Client: The target is pimeloyl-[acyl-carrier protein] methyl ester esterase from Enterobacterales: MKNLYRYSCGEGKLDFVMLHGWGMNSNAWRYIINRFGSHFRLHLFDLPGYGFSQSEESFTLPEISETVLKKAPPQAIWLGWSMGGCIASEIALRYPERVLALITVCSSPCFVSQHQWPRISWQVLSCFEQKLEDHLQNTLEQFLLLQTLGTLNSQRDTTSLKSFLFSRPLPKKEVLKAGLKILRYTDMRDSLNAISVPFLRIYGKLDALVPCKIAELLDEAWPHTESVIMHQSAHVPFISHTDDFLEVILYFYQKYFSH

My starting nanobody is: QVQLVESGGGLVQPGGSLRLSCVDSRSSSDRFLMNWYRQAPGKERELVAALFSSGITDYADSVKGRFTISRDNAKNTVYLQMRDLKPEDTAVYYCNLYTFSNIGNAPWGQGTQVTVSS

Predicted starting complex, target first:
């Protein structure tokens, strides 16, 4: 990846790397940058193929992880939203010395499973994949709507997501399809139990893409990790409920890094 | 400016109860996380309970089920209700508040001593 876009801002000794979800770009973090950056050093990436990180190639999960890691600080808290959670998790597994803590936001170690596992509808993913061939922009807009569905301010927040997305170049369909493969085939349910750094998992109660029921299952399977369910949020708590989201992060920081 | 005053400590027998109070002398509309900490002799200060501005609570494993944190906004007071106290709960108890504006610089009160005699 020749020109991976990274925007770094904020003041503080502790670095956060922030990774966006499928179909999006780092503008997704816009509502929290100033407050979050008041005490932390933030590193916001447009993932390979997304936003200002345009590419003619598509990338696998390990390739994305390696590309981002080369431009990341030597150590950081890694925060991954949705598909970005897969990337942050991959880095935490393969390069634990680079990770001070892992935070996943509306993410899953296994988005799709044939076993009894809370998941994204397989038909929904297949529908998006099929529509990407001829209706890329409309498909992305439908995906943004699903991210806010059921919340009090769904239309306002979908409008914000559209503004963030369309302010940068859209990803090519090959990039989007590769991202759907990551969501479809990644399964880290067994491997992530080995993570020894602080690991916080944030879920939205109303999230239609990542069912919050997995929080309870993973609390049992990964008893050393922490989870928080934000009861009024869906897939984008850092947009829909910015203050509550930041308070969750602040509490986690205090618990493990503020003494 | 924020000034926090802890009270309600004392000497109690094992199995007893105490209710600690933390009064914020300032009137404020700021969102903040209100926490109780404790520090036993020769040990580091540890988080005991947290009250989020949303009303969500969290507790250290050692006190879960025995301690309850709550807030009375009309009195600008946060409470720590302690039940089934044990000798290992003996410590100075502190309350504190955190916002992103005061991370690392959150003011500490003087604390209140809780002693559980065996």
């Amino acid at each position: 990846m020749k020109n991976l876009y990274r925007y770094s801002c904020g003041e503080g000794k502790l670095d956060f790397v922030m990774l966006h979800g499928w179909g999006m770009n780092s503008n997704a973090w816009r509502y929290i940058i100033n407050r979050f950056g008041s005490h932390f050093r933030l590193h916001l990436f447009d993932l390979p193929g997304y936003g200002f990180s345009q590419s003619e190639e598509s990338f696998t999960l390990p390739e994305i992880s390696e590309t981002v890691l080369k431009k990341a600080p030597p150590q950081a808290i890694w925060l991954g939203w949705s598909m970005g959670g897969c990337i942050a998790s991959e880095i935490a597994l393969r390069y634990p010395e680079r990770v001070l803590a892992l935070i996943t936001v509306c993410s899953s170690p296994c988005f799709v499973s044939q076993h009894q596992w809370p998941r994204i509808s397989w038909q929904v993913l297949s529908c998006f994949e099929q529509k990407l061939e001829d209706h890329l922009q409309n498909t992305l807009e439908q995906f943004l709507l699903l991210q806010t569905l059921g919340t009090l301010n769904s239309q306002r927040d979908t409008t914000s997501l559209k503004s963030f997305l369309f302010s940068r170049p859209l990803p090519k369909k090959e990039v989007l399809k590769a991202g759907l493969k990551i969501l479809r085939y990644t399964d880290m349910r067994d491997s992530l139990n080995a993570i020894s750094v602080p690991f916080l998992r944030i879920y939205g109660k109303l999230d239609a893409l990542v069912p919050c029921k997995i929080a309870e299952l993973l609390d049992e399977a990964w008893p050393h990790t922490e989870s928080v369910i934000m009861h009024q949020s869906a897939h984008v708590p850092f947009i829909s409920h910015t203050d509550d989201f930041l308070e969750v992060i602040l509490y986690f920081y205090q618990k493990y890094f503020s003494h | 400016q924020v000034q926090l005053v802890e009270s309600g400590g004392g000497l109690v027998q094992p199995g007893g109860s105490l209710r600690l109070s933390c009064v914020d002398s300032r009137s404020s509309s700021d969102r903040f996380l209100m926490n109780w900490y404790r520090q036993a002799p020769g040990k580091e200060r540890e988080l005991v309970a947290a009250l989020f501005s949303s009303g969500i609570t969290d507790y250290a494993d050692s006190v879960k089920g025995r301690f309850t944190i709550s807030r009375d906004n009309a009195k600008n007071t946060v409470y720590l209700q302690m039940r089934d106290l044990k000798p290992e709960d003996t410590a100075v108890y502190y309350c504190n508040l955190y916002t992103f504006s005061n991370i690392g610089n959150a003011p500490w009160g003087q604390g209140t001593q809780v002693t559980v005699s065996s």

How does it sit?

Consultant: All structures and outcomes here are computed, with no laboratory measurement behind them. Numbering is sequential along each chain, with no antibody scheme.

The nanobody lies mainly against the target helix running from Asp243 to Lys255. Binder Arg31 pairs with target Asp243 and Asp244, while binder Leu33, Leu47, Ala50, Phe52 and Asp58 surround target Tyr251. In CDR3, Phe100 and Ile103 reach between target His39 and Leu250. This is our first reference.

Client: In CDR2, Ala50 touches target Tyr251, and Phe52 touches Glu247, Val248 and Tyr251. With Ala50 to Lys and Phe52 to Met, does binding go down?

Consultant: Yes, it is predicted to drop, so the reference stays. The variant has no reliable placement. Lysine may crowd Tyr251, but the two edits cannot be separated.

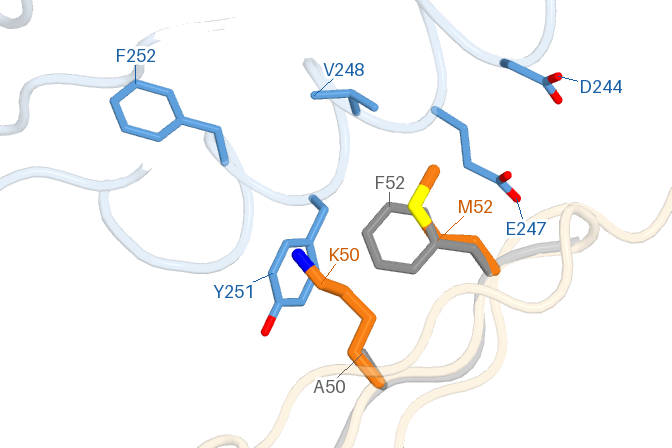
Ala50 to Lys and Phe52 to Met, overlaid on the earlier pose near target Glu247, Val248 and Tyr251, with old side chains gray, new ones orange and target residues blue. Each close-up shows one of several predicted models, with close polar atoms joined by dashes; some don't hold up in repeat predictions, and the text doesn't count them.

Client: Also in CDR2, Ser53 hydrogen-bonds to target Glu247, and Asp58 to Tyr251. Do Ser53 to Arg and Asp58 to Met improve binding?

Consultant: Yes, predicted binding rises, and this becomes the reference. Arg53 keeps a backbone bond to Glu247 and forms a salt bridge with target Asp243, while binder Arg31 loses its own bridges. Met58 lies against target Val228 and Tyr251. A greasy side chain plausibly suits that patch, though either edit could be responsible.

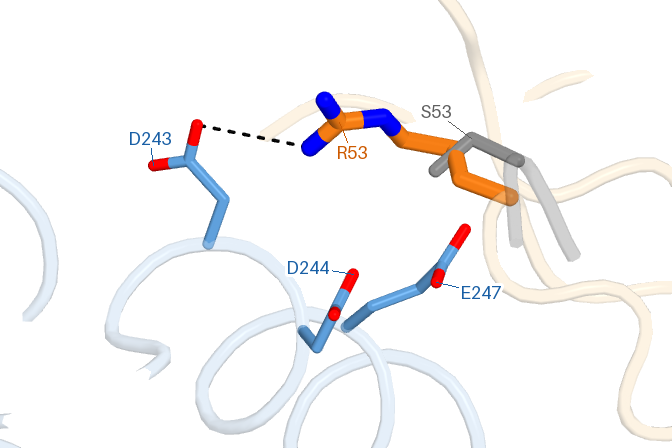
Ser53 to Arg beside target Asp243, Asp244 and Glu247.

Client: Arg53 now engages target Asp243 and Glu247, and Ser54 grazes Asp244 and Glu247. Do Arg53 to Thr and Ser54 to Asp weaken or strengthen the grip?

Consultant: They greatly weaken the modelled grip and are dropped. No dependable pose emerges. Removing a positive charge and adding a negative one probably sits badly with three target acids.

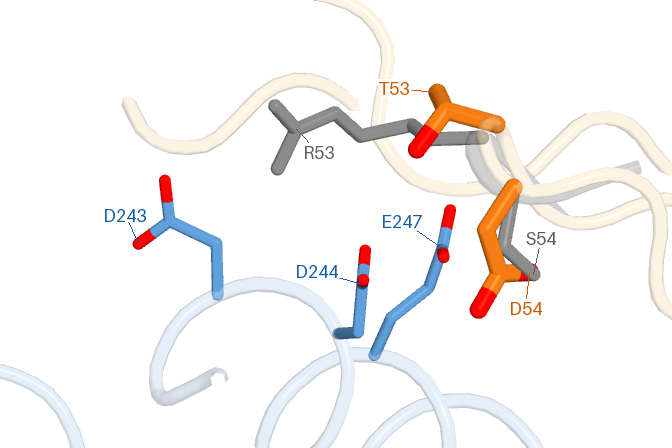
Arg53 to Thr and Ser54 to Asp, overlaid on the earlier pose near target Asp243, Asp244 and Glu247.

Client: Tyr98 in CDR3 rests on target Leu250 and Gln254. Does Tyr98 to Ala lower binding?

Consultant: No, predicted binding goes up instead, making this the reference. Ala98 keeps only the Leu250 contact. The ring may have been too bulky for a comfortable fit against the helix.

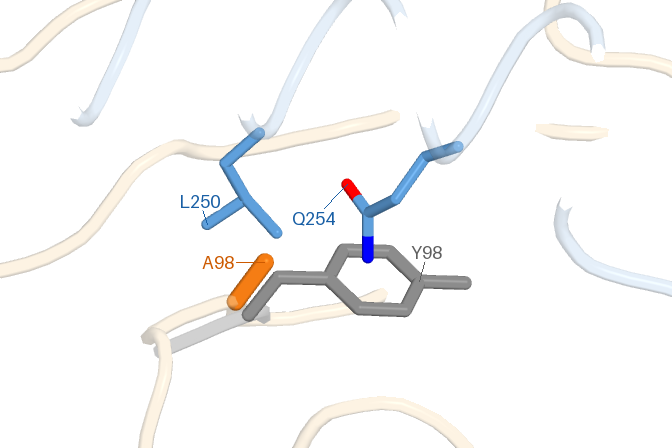
Tyr98 to Ala beside target Leu250 and Gln254.

Client: Ile56 in CDR2 brushes the target stretch from Val228 to His231. Does Ile56 to Arg bind better?

Consultant: No, it is expected to bind worse, so isoleucine stays. Arg56 bonds to the backbone of target Ile229 and pairs with Asp244, but binder Leu33 and Phe100 lose backbone bonds to target Glu247 and His39. The new polar contacts may pull the binder out of position.

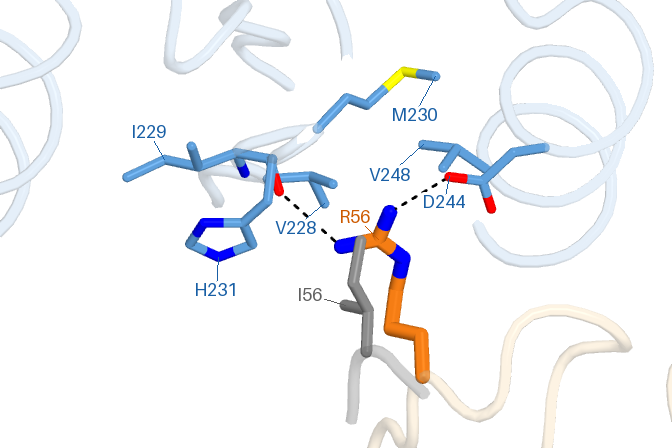
Ile56 to Arg near target Val228, Ile229, Met230 and Asp244.

Client: Besides that lightly touching Ile56, there is Ile103, against target His39, Leu250 and Tyr253. What do Ile56 to Phe and Ile103 to Val do to the grip?

Consultant: They weaken it sharply in the prediction, and neither is kept. Phe56 meets target Val228, and Val103 keeps all three partners, so the contacts leave the loss unexplained.

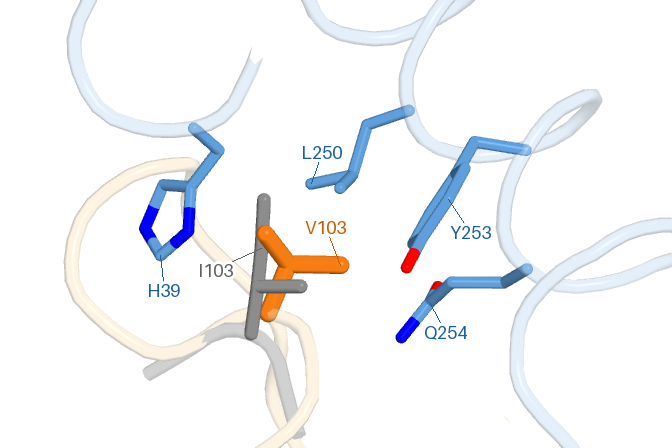
Ile103 to Val among target His39, Leu250, Tyr253 and Gln254.

Client: Ala98 touches target Leu250. Does binding fall with Ala98 to Asp?

Consultant: Yes, predicted binding falls steeply, and alanine stays. Asp98 gains a hydrogen bond to target Gln254 but puts a charge against Leu250. Given the tyrosine result too, this position seems to prefer something small and nonpolar.

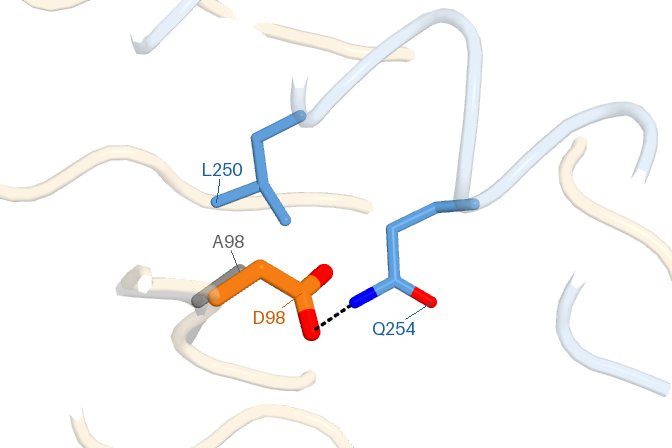
Ala98 to Asp beside target Leu250 and Gln254.

Client: Asn35 in CDR1 hydrogen-bonds to target Gln254, and Ile56 skims the Val228 strand. Do Asn35 to Tyr and Ile56 to Lys help?

Consultant: No, computed binding is much worse, so the reference holds. Tyr35 still bonds to Gln254 and Lys56 makes little contact, while binder Phe100 loses target Phe40. Extra bulk at 35 may shift the binder, but the lysine could equally be at fault.

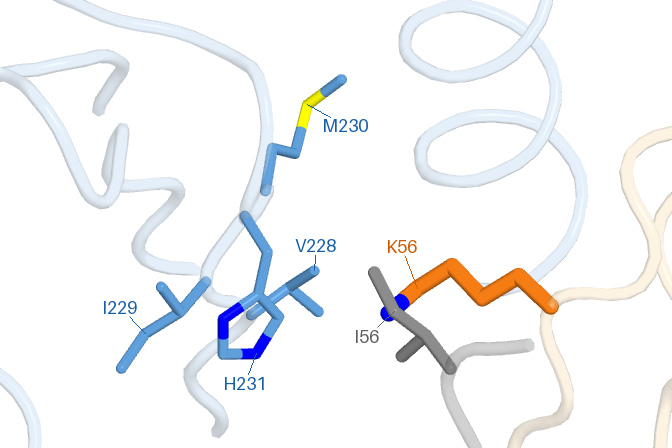
Ile56 to Lys near target Val228, Ile229, Met230 and His231.

Client: Phe100 nestles among target Phe36, His39, Phe40, Leu246 and Leu250. Does Phe100 to Leu loosen or tighten the hold?

Consultant: It loosens the predicted hold, so phenylalanine stays. Leu100 retains only Leu246 and loses the backbone bond to His39. This pocket apparently needs the larger aromatic ring.

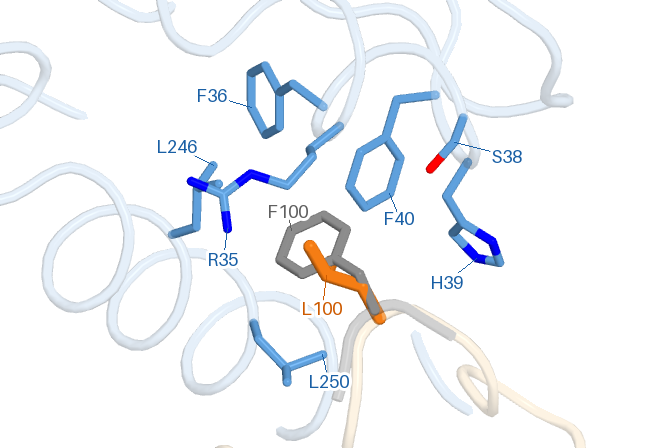
Phe100 to Leu among target Phe36, His39, Phe40, Leu246 and Leu250.

Client: Phe52 covers target Glu247, Val248 and Tyr251, and Arg53 by now contacts just Glu247. Do Phe52 to Leu and Arg53 to Ser reduce binding?

Consultant: No, predicted binding improves, and this is the new reference. Leu52 keeps Glu247 and Val248, and Ser53 restores its side-chain bond to Glu247. Binder Arg31 now forms salt bridges with target Asp243, Asp244 and Glu247. Serine may leave it room to do so, and leucine may fit more easily, but neither edit is isolated.

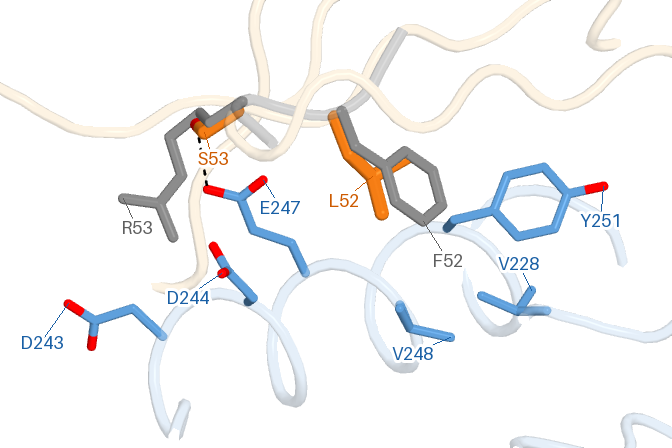
Phe52 to Leu and Arg53 to Ser near target Asp243, Asp244, Glu247, Val248 and Tyr251.

Client: Leu52 sits on target Glu247 and Val248. Is Leu52 to Tyr an improvement?

Consultant: No, it is predicted to bind far worse, with no trustworthy pose, so leucine stays. Since phenylalanine is accommodated in earlier designs, the added hydroxyl may be what does not fit.

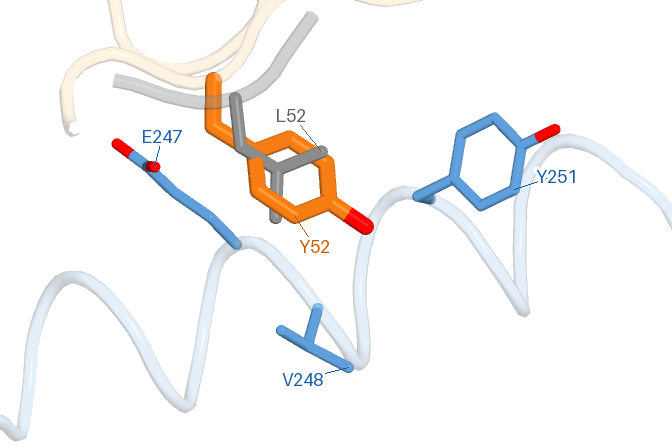
Leu52 to Tyr, overlaid on the earlier pose near target Glu247, Val248 and Tyr251.

Client: Ser54 only just reaches target Asp244 and Glu247. Does Ser54 to Thr weaken or strengthen the grip?

Consultant: Neither, the modelled grip is essentially unchanged, and serine stays. Thr54 leans on Asp244, which apparently adds little at this edge of the site.

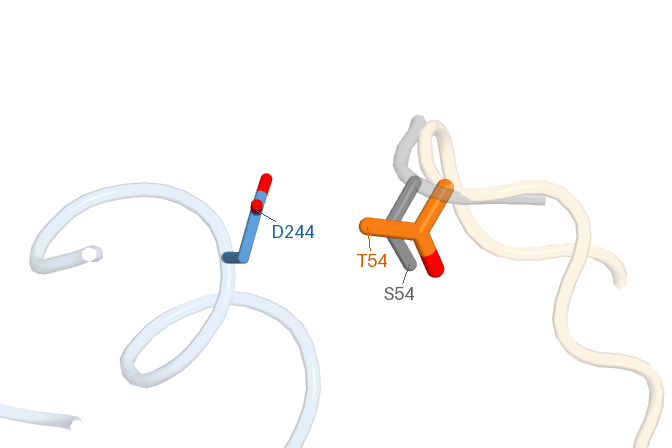
Ser54 to Thr beside target Asp244.

Client: Ser53 bonds to target Glu247 through both backbone and side chain, and Tyr59 in CDR2 grazes Tyr251 and Lys255. Do Ser53 to Asp and Tyr59 to Leu lower binding?

Consultant: Yes, by a lot in the prediction, so both are discarded. Asp53 keeps only the backbone bond and brings its negative charge close to Glu247, while Leu59 remains peripheral. Repulsion is the likely cause, though a cost from losing Tyr59 is possible.

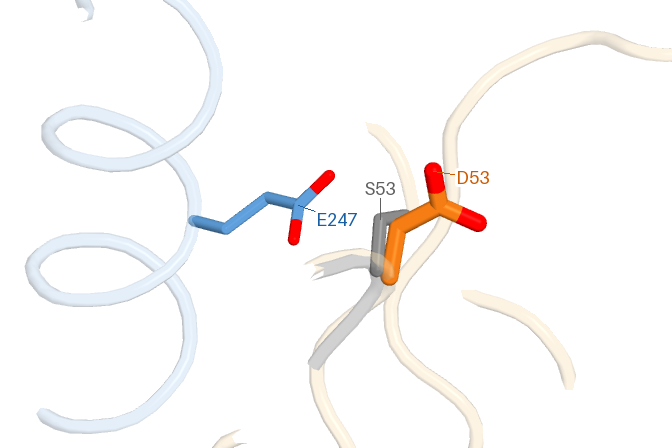
Ser53 to Asp beside target Glu247.

Client: Arg31 in CDR1 pairs with target Asp243, Asp244 and Glu247, and Ile103 touches His39, Leu250 and Tyr253. Do Arg31 to His and Ile103 to Val raise binding?

Consultant: No, expected binding declines, and the reference stands. His31 has no lasting contact, and Val103 touches only target Leu250 and Gln254. Short, mostly uncharged histidine probably cannot replace the salt bridges, and valine may add to the loss.

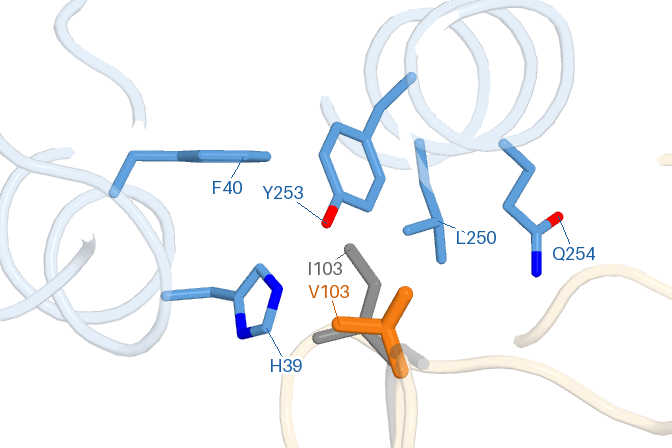
Ile103 to Val near target His39, Leu250, Tyr253 and Gln254.

Client: Met58 lies on target Val228 and Tyr251. Which way does Met58 to Gln move the grip?

Consultant: Neither way, as predicted binding stays level, and methionine is retained. Gln58 keeps both contacts and bonds to the backbone of target Ser227. A long, uncharged side chain may matter more here than greasiness.

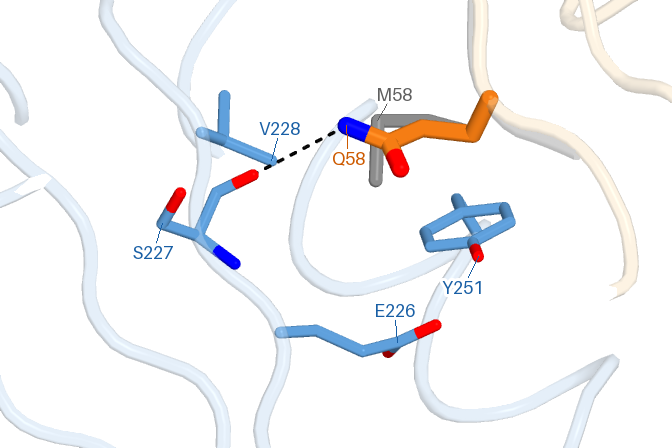
Met58 to Gln near target Ser227, Val228 and Tyr251.

Client: Ser54 lightly touches target Asp244 and Glu247, while Ile103 rests on His39, Leu250 and Tyr253. Does binding go down with Ser54 to Ala and Ile103 to Glu?

Consultant: Yes, predicted binding drops heavily, so neither is kept. Ala54 stays marginal. Glu103 hydrogen-bonds to His39 but gives up Leu250 and Tyr253. That lost nonpolar packing is the likelier cause, though the edits come together.

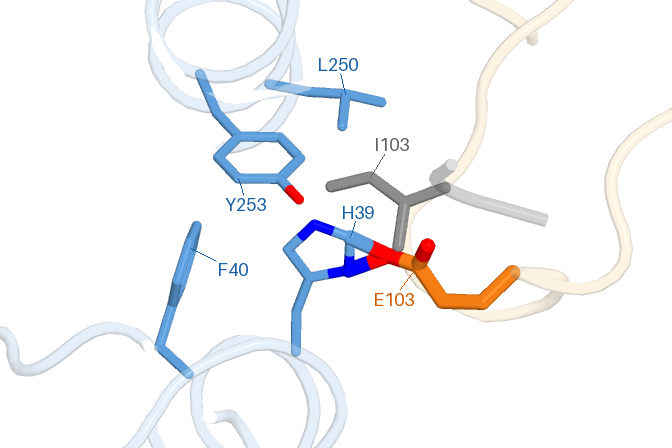
Ile103 to Glu near target His39, Phe40, Leu250 and Tyr253.

Client: Which design is best overall?

Consultant: The one carrying Phe52 to Leu, Asp58 to Met and Tyr98 to Ala. It has a confidently modelled interface and is predicted to bind far better than the start: QVQLVESGGGLVQPGGSLRLSCVDSRSSSDRFLMNWYRQAPGKERELVAALLSSGITMYADSVKGRFTISRDNAKNTVYLQMRDLKPEDTAVYYCNLATFSNIGNAPWGQGTQVTVSS

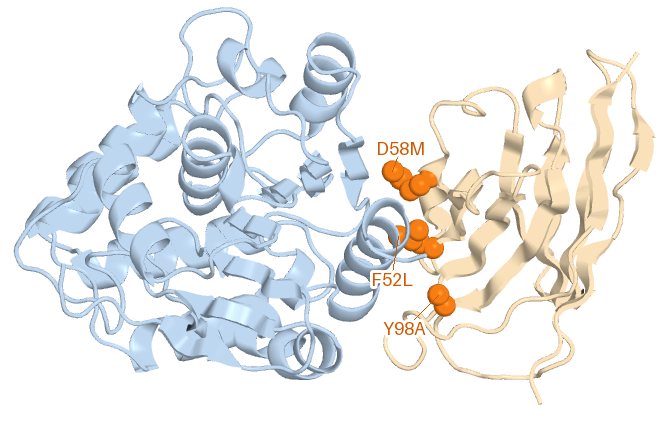
The final complex, with the target pale blue, the binder pale orange and side chains that differ from the start as orange spheres.

Client: What does this target want from a binder?

Consultant: The predictions favor an aromatic Phe100 in the target pocket of Phe36, Phe40, Leu246 and Leu250, with nonpolar Ile103 alongside and a small Ala98. The target's acidic Asp243, Asp244 and Glu247 suit a positive Arg31 and a hydrogen-bonding Ser53. Around target Val228, Val248 and Tyr251, the favored arrangement is compact Ala50, aliphatic Leu52 and Ile56, and a long neutral methionine or glutamine at 58. Binder Asn35 supplies a bond to target Gln254.

The predictions argue against tyrosine at 52, arginine at 56, leucine at 100 and bulk or negative charge at 98. Less certainly, because those edits come in pairs, they disfavor acids at 53, 54 and 103. An extra hydrogen bond or salt bridge does not by itself improve predicted binding when the surrounding fit suffers.